# A helical minibinder against a twin-arginine translocation pathway signal protein

The starting design was a helical minibinder of 93 residues, set against a twin-arginine translocation pathway signal protein from Alphaproteobacteria.

Target: MTFSRRQFLQAASFTALGAALATVPLAALAETYGMDKLMEAGPLGDKILGADDAPVTIVEYASMTCGHCATFHKTTYPVLKKDYVDTGKVRFIFREFPLDPVATAAFMLARCAPEEKYFDIIDALFEDQRSWAYSNDPYNSLLNFAKQVGFTQEAFEACLTNQDVLDGVNAVRDRAASEFKVNSTPTFFVNGEKKSGALTVEQMAELIDKHL

Starting design: DEELIKKLAKLVSKNGGNKEAIKELLKYVFEEFDFDEDELEEGAEYFKNADNFNKFMKDLRKYAKKKGIDKSIVRRVLLKLFVFVIKYYYKLQ

Co-folded model of the target and the binder:
Amino acid sequence: MTFSRRQFLQAASFTALGAALATVPLAALAETYGMDKLMEAGPLGDKILGADDAPVTIVEYASMTCGHCATFHKTTYPVLKKDYVDTGKVRFIFREFPLDPVATAAFMLARCAPEEKYFDIIDALFEDQRSWAYSNDPYNSLLNFAKQVGFTQEAFEACLTNQDVLDGVNAVRDRAASEFKVNSTPTFFVNGEKKSGALTVEQMAELIDKHL
Amino acid sequence: DEELIKKLAKLVSKNGGNKEAIKELLKYVFEEFDFDEDELEEGAEYFKNADNFNKFMKDLRKYAKKKGIDKSIVRRVLLKLFVFVIKYYYKLQ
């Protein structure tokens, strides 16, 4: 009797004019980038820690062979993770920006592992960076590392010959260079605000607190 | 394979690479036995830079698609080059 009218009336009213929050033009902030484009994942998907609804999103572009990246990972990153990521204040997105083929191979190795091991492998590679990245034999150093984290030699070789993984890692790098003007590592985007260099605990905290 | 090697060396030379060094590296990658080790090492030095490597990957795929070159050949070239550069990355410091 009145079902079609009730159905009709309810359907019409609560499409919020989902007021898309008006996007502020990025030109109003020095080196600030729009979150819509920044949050687009590459073909392999993003690697993310922290709550999806965290008020601050940090994107890091890093190279596995970059000394400043390893320094950040050993000093500031544990504090960032403990005090901001694990507490729900920060969503942290780690993105590959290999500066050389050895870094590319290291990222591919992490991508070939089970998803839940990605960050553990990145952490271990940065912790031991000098032993494999600055080795006289980086190929065998990476192979030995891969065996320690559960790869067979056959799986390691299959990983480094996986064209989709190679292309996916390179696509992340190429997009960062062309769209976000990343030209050094580490480079951070904190709610779209770009900062280059291995930020100290104090610098990172100040930047995050500004956006809370 | 010889004509392909010449074309690829020409592509790299347009990007600033040493044509003869790249030609020797590609001879090694195609498993040819007559190569100059000094030129081979210079070729590897060119590809230590990720921009040079990535540009070559794109140019090779574009050229191969245009000329109908078998994708399996392109994959083998890229794989062997990638593995070779990793193996020799720091020996050429």
């Amino acid at each position: 009797m009145t079902f079609s009218r009730r159905q009709f009336l309810q359907a019409a009213s609560f499409t919020a004019l989902g007021a898309a929050l008006a996007t502020v033009p990025l030109a109003a902030l020095a080196e600030t980038y729009g979150m819509d484009k920044l949050m687009e994942a590459g073909p392999l998907g993003d690697k993310i820690l922290g709550a999806d609804d965290a008020p601050v999103t940090i994107v890091e572009y890093a190279s596995m062979t970059c000394g400043h990246c390893a320094t950040f990972h050993k000093t500031t990153y544990p504090v960032l993770k403990k005090d901001y990521v694990d507490t729900g204040k920060v969503r942290f997105i780690f993105r590959e920006f290999p500066l050389d083929p050895v870094a590319t191979a290291a990222f591919m190795l992490a991508r070939c592992a089970p998803e839940e091991k990605y960050f553990d492998i990145i952490d271990a590679l940065f912790e031991d960076q000098r032993s494999w990245a600055y080795s006289n034999d980086p190929y065998n150093s990476l192979l030995n590392f891969a065996k320690q984290v559960g790869f067979t030699q056959e799986a390691f070789e299959a990983c480094l010959t996986n064209q989709d993984v190679l292309d996916g890692v390179n696509a992340v790098r190429d997009r960062a260079a062309s769209e976000f003007k990343v030209n050094s590592t580490p480079t951070f985007f904190v709610n779209g605000e770009k900062k280059s260099g291995a930020l100290t605990v104090e610098q990172m905290a100040e930047l995050i607190d500004k956006h809370l | 394979d010889e004509e392909l090697i010449k074309k690829l060396a020409k592509l790299v030379s347009k990007n600033g690479g040493n044509k003869e060094a790249i030609k020797e590296l590609l001879k090694y990658v195609f498993e040819e036995f007559d190569f100059d080790e000094d030129e081979l090492e210079e070729g590897a030095e060119y590809f230590k830079n990720a921009d040079n490597f990535n540009k070559f990957m794109k140019d090779l795929r574009k050229y191969a698609k245009k000329k109908g070159i078998d994708k399996s050949i392109v994959r083998r070239v890229l794989l062997k080059l990638f593995v070779f550069v990793i193996k020799y990355y720091y020996k050429l410091q």

Binder helix 5 laid F82, V85 and I86 across a largely nonpolar target patch that included P101, V102, A105, M108 and Y139. Alongside it, helix 4 paired D51, K58 and R61 with the target's R173, D174 and D167. All structures and effects on binding described here were computed, and none was measured.

## Helix 5 and the nonpolar patch

In silico, I86F raised affinity by a large margin. Isoleucine had touched the target's V102, P138 and Y139; phenylalanine kept these and also reached A105 and L142. The ring probably filled nonpolar space that isoleucine left open. Although binder Y90 lost contact with target Y134, this design became the running best.

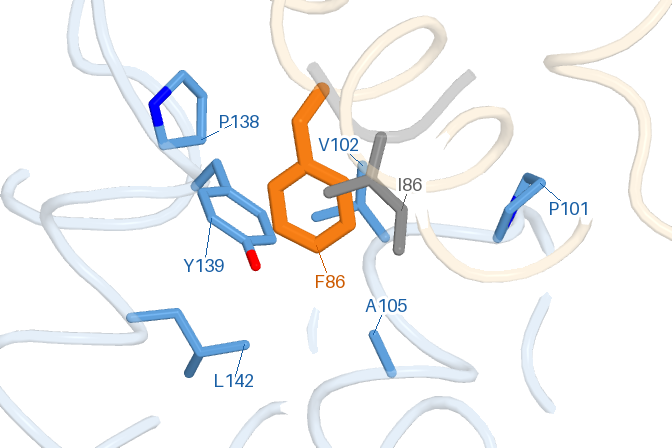
I86F beside target V102, A105, P138, Y139 and L142, with the old side chain gray, the new one orange and target residues blue. Each close-up shows one of several predicted models, with close polar atoms joined by dashes; the text follows the consensus of the predictions, so the two can differ.

Given Q93V, the binder was predicted to bind far worse. Both side chains at this C-terminal position rested on target Y134, so the contacts did not explain the loss.

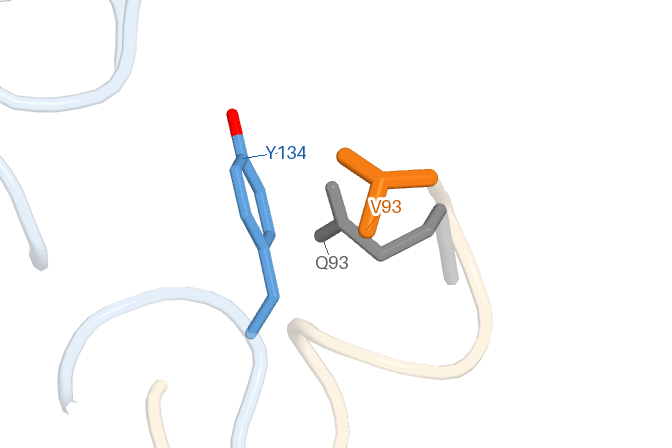
Q93V beside target Y134.

Modeling suggested that F82N cost the binder a great deal of affinity. Phenylalanine had nestled among the target's P101, A105, M108 and L160, whereas the variant had no reliable placement. A small amide was presumably a poor substitute in such nonpolar surroundings.

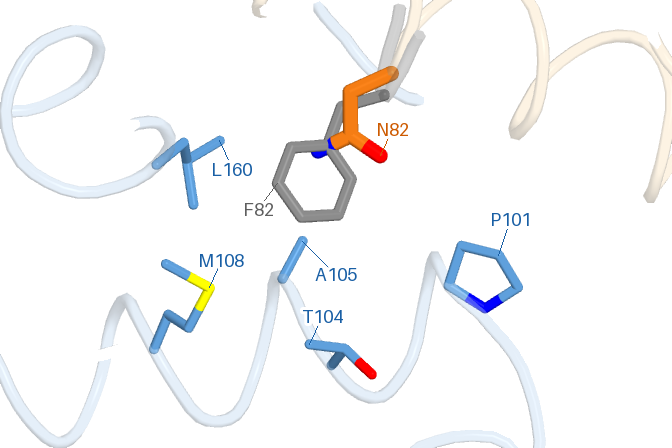
F82N with target P101, T104, A105, M108 and L160.

With F82I in place, the binder fell far short of the running best in predicted binding. It too lacked a dependable pose. Hydrophobicity alone was apparently insufficient at this pocket, which seemed to need the reach and flat shape of a ring.

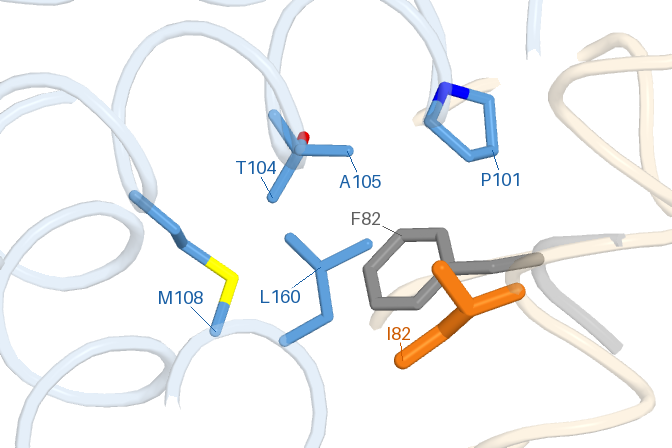
F82I, overlaid on the earlier pose, with target P101, T104, A105, M108 and L160.

## Helix 4 and the edge of the patch

For F53Y, binding was expected to drop steeply. F53, on helix 4, had leaned on target P101, but the tyrosine variant could not be placed with confidence. The added hydroxyl may have been hard to accommodate at this nonpolar contact.

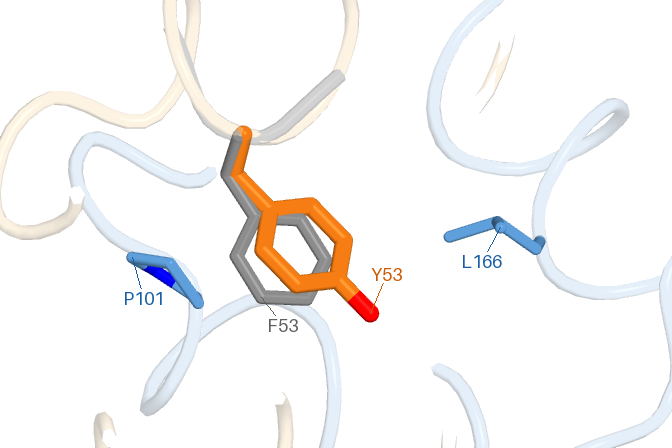
F53Y, overlaid on the earlier pose, with target P101 and L166.

R61I and L79Y together greatly lowered computed affinity. R61 had hydrogen-bonded to target Q163 and formed a salt bridge with D167; isoleucine held no lasting contact. L79, on helix 5, had touched the target's Y139, E157 and T161. In a different pose, Y79 took over the pocket where F82 had sat and hydrogen-bonded to the backbone of target L160. Either mutation, or both, could have been responsible.

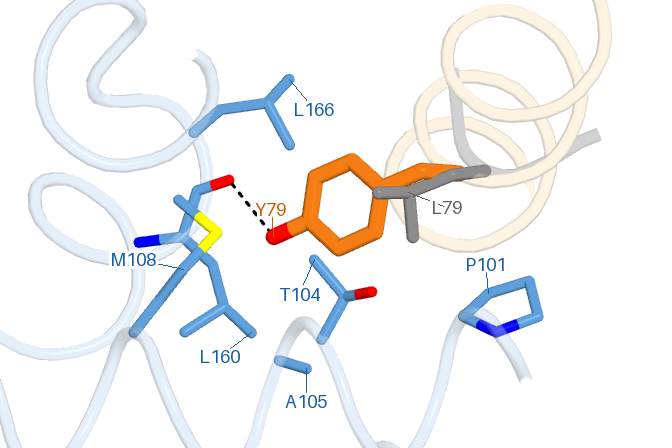
L79Y, with the old binder overlaid on the new pose, near target P101, T104, A105, M108, L160 and L166.

## The ends of helix 5 and their neighbors

Given Y90N, the binder was predicted to bind better. Tyrosine had rested against target N136, while asparagine hydrogen-bonded to the backbone of A133 and S135 and touched Y134. A short amide seemed well suited to this exposed target backbone. Binder Y89 and Q93 lost their contacts with A133 and Y134, respectively, but the mutation was carried forward.

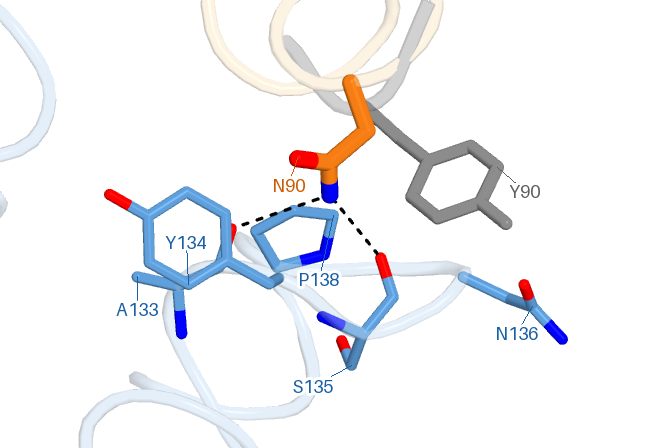
Y90N beside target A133, Y134, S135, N136 and P138.

Modeling suggested a severe loss of affinity upon R75L. Arginine had lain against target T161, early in helix 5, and the leucine variant found no convincing pose. Length or charge may have mattered, though that modest contact hardly explained so large an effect.

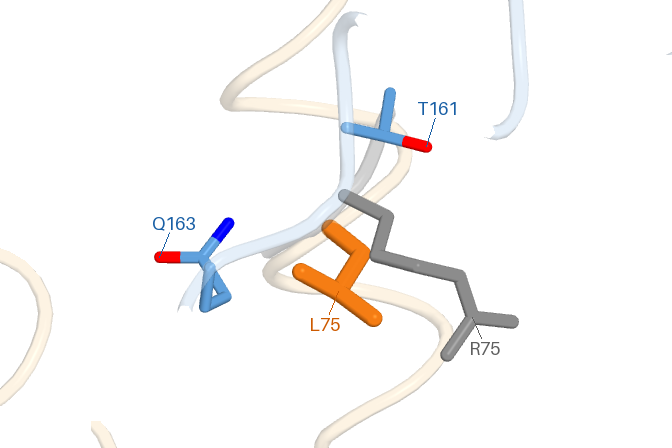
R75L, overlaid on the earlier pose, with target T161 and Q163.

With M57S, the binder badly underperformed the running best in the predictions. M57, on helix 4, had no persistent target contact, yet the variant's placement became uncertain. Methionine may have supported the binder's own packing in a way that small, polar serine could not.

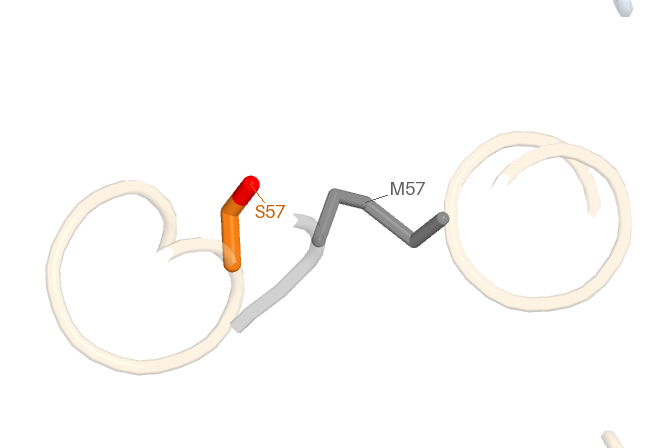
M57S, with no target residue near enough to show.

With E45K and Y89W together, binding was expected to increase. Position 45, on helix 3, made no lasting target contact before or after. Tryptophan kept tyrosine's packing against the target's T65, D100, V102 and Y134, but traded a hydrogen bond to D100 for one to the backbone of A133.

Elsewhere, binder A50 gained a backbone hydrogen bond with target L99, and Q93 returned to Y134, while L79 left Y139 and N90 lost its bond to A133. The broader ring may have suited this site, but neither mutation was tried alone. Both joined the running best.

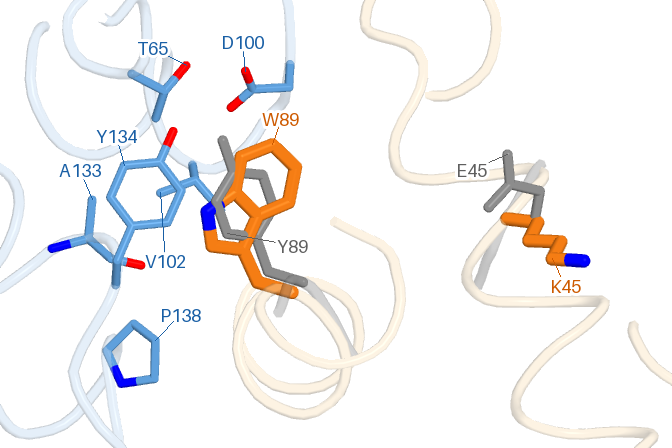
The Y89W and E45K design, with target T65, D100, V102, A133, Y134 and P138.

## Around the rim and the central pocket

In silico, L79V sharply lowered affinity. Leucine had touched the target's E157 and T161; valine touched T161 and Q163. Binder R61 also lost its hydrogen bond to Q163, while L78 and W89 came off target L166 and T65. The shorter, beta-branched side chain may have changed how helix 5 settled.

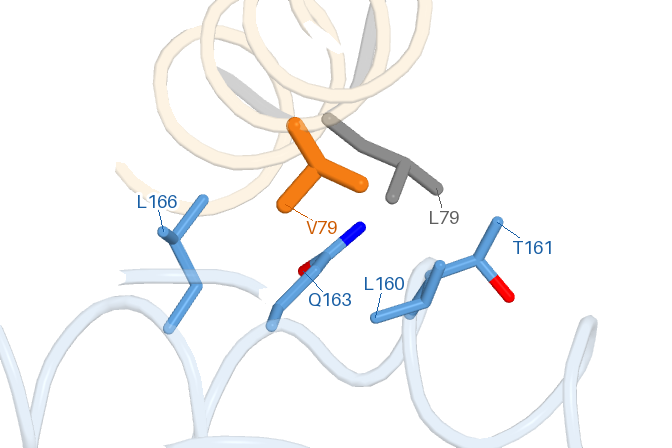
L79V, with the old binder overlaid on the new pose, near target L160, T161, Q163 and L166.

Given M57S again, now on the updated running best, the binder was predicted to bind far worse. As before, replacing a methionine with no stable target contact left the pose unresolved, consistent with a structural role.

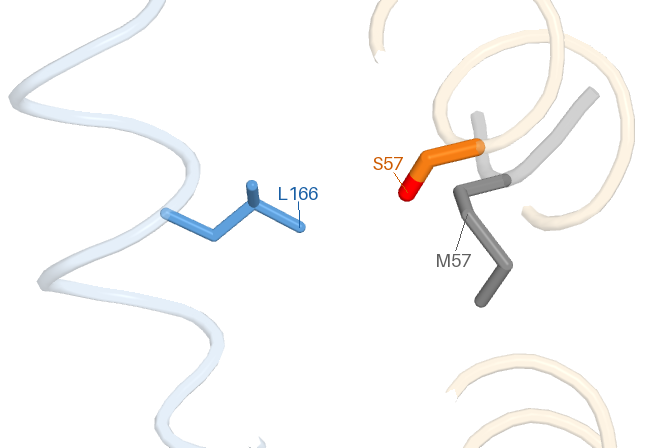
M57S, overlaid on the earlier pose, with target L166.

Modeling suggested that the binder roughly retained its affinity upon S72E. Neither side chain engaged the target consistently from this spot on helix 5, which probably explained the tolerance. Binder R75 gained a hydrogen bond to target T161, but the mutation was not kept.

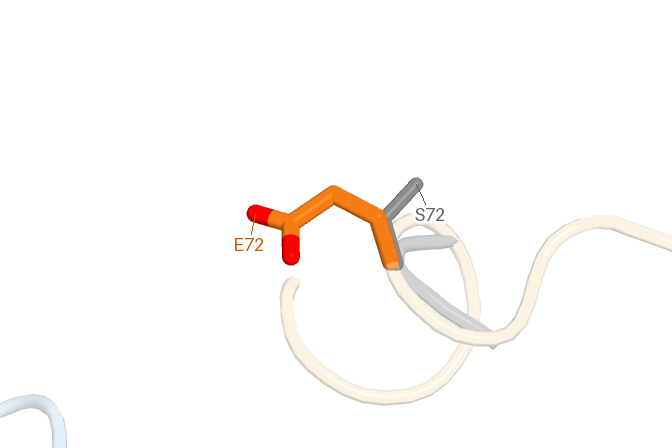
S72E, with no target residue near enough to show.

With D51L, the binder trailed far behind the running best in computed binding. Aspartate had formed a salt bridge with target R173, and leucine offered no steady contact in return. The pose shifted: binder A50 left target L99 and D100, while F86 picked up P101 and L160, and W89 also reached P101. The charge pair probably helped hold helix 4 in register.

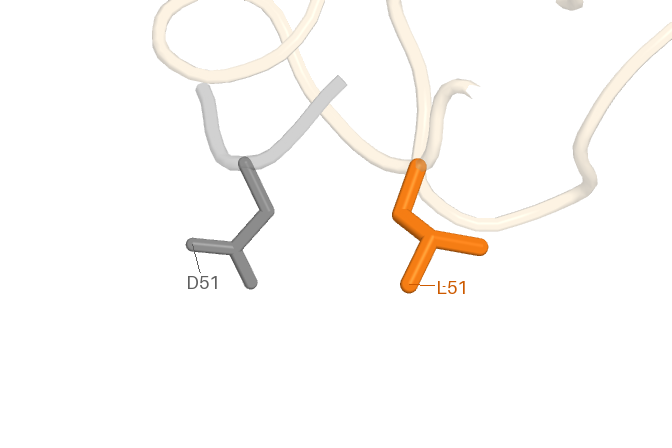
D51L, with the old binder overlaid on the new pose and no target residue near enough to show.

For F82Y, binding was expected to decrease. Tyrosine still touched the target's P101, A105 and L160 but lost T104 and M108. The penalty was milder than with asparagine or isoleucine earlier, suggesting that the ring preserved much of the fit while its hydroxyl suited the pocket poorly.

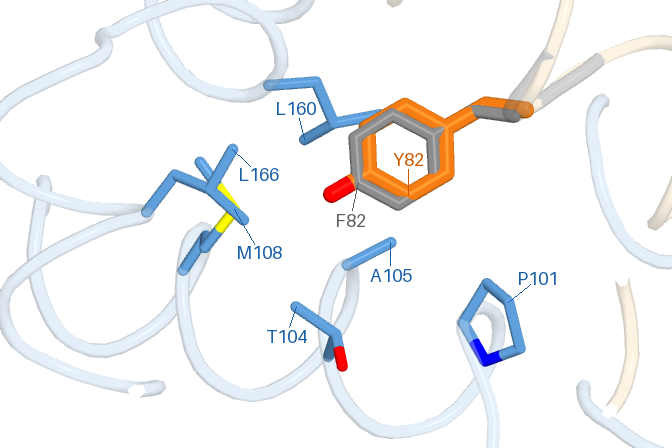
F82Y with target P101, T104, A105, M108, L160 and L166.

In silico, A50I left affinity about the same. Isoleucine kept alanine's contacts with target L99 and D100 and added P101 and R173. However, the backbone hydrogen bond to L99 disappeared, as did the contact between binder N54 and target N170. Gains and losses may have canceled, and alanine stayed.

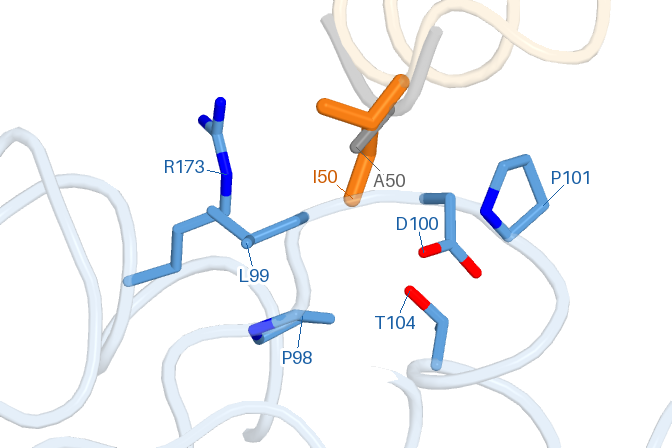
A50I with target P98, L99, D100, P101, T104 and R173.

## The interface as a whole

The best design carried E45K, I86F, Y89W and Y90N. It had a confidently modeled interface and was predicted to bind far better than the start.

Final design: DEELIKKLAKLVSKNGGNKEAIKELLKYVFEEFDFDEDELEEGAKYFKNADNFNKFMKDLRKYAKKKGIDKSIVRRVLLKLFVFVFKYWNKLQ

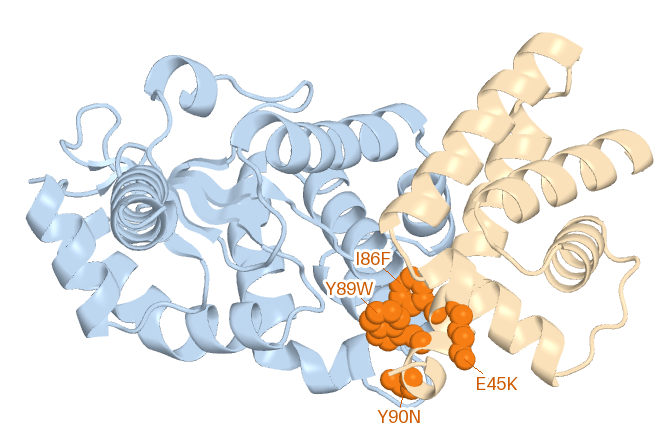
The final complex, with the target pale blue, the binder pale orange and the mutated side chains as orange spheres.

The predictions favored phenylalanines at the center of the interface: binder F82 against the target's P101, A105, M108 and L160, F86 against V102, Y139 and L142, and F53 on P101. Near the target's A133–S135 backbone, they favored a short hydrogen-bonding amide at binder position 90 and, in combination with K45, tryptophan at 89. At the rim, they favored acidic D51 opposite target R173, and L79 and R75 against T161. R61 opposite target D167 also looked worth keeping, although it was never changed alone.

The predictions argued against smaller side chains at binder positions 79 and 82, hydroxyls on the rings at 53 and 82, aliphatic replacements for D51, R75 or Q93, and serine at 57. Positions 50 and 72 tolerated the mutations tried, with no predicted gain.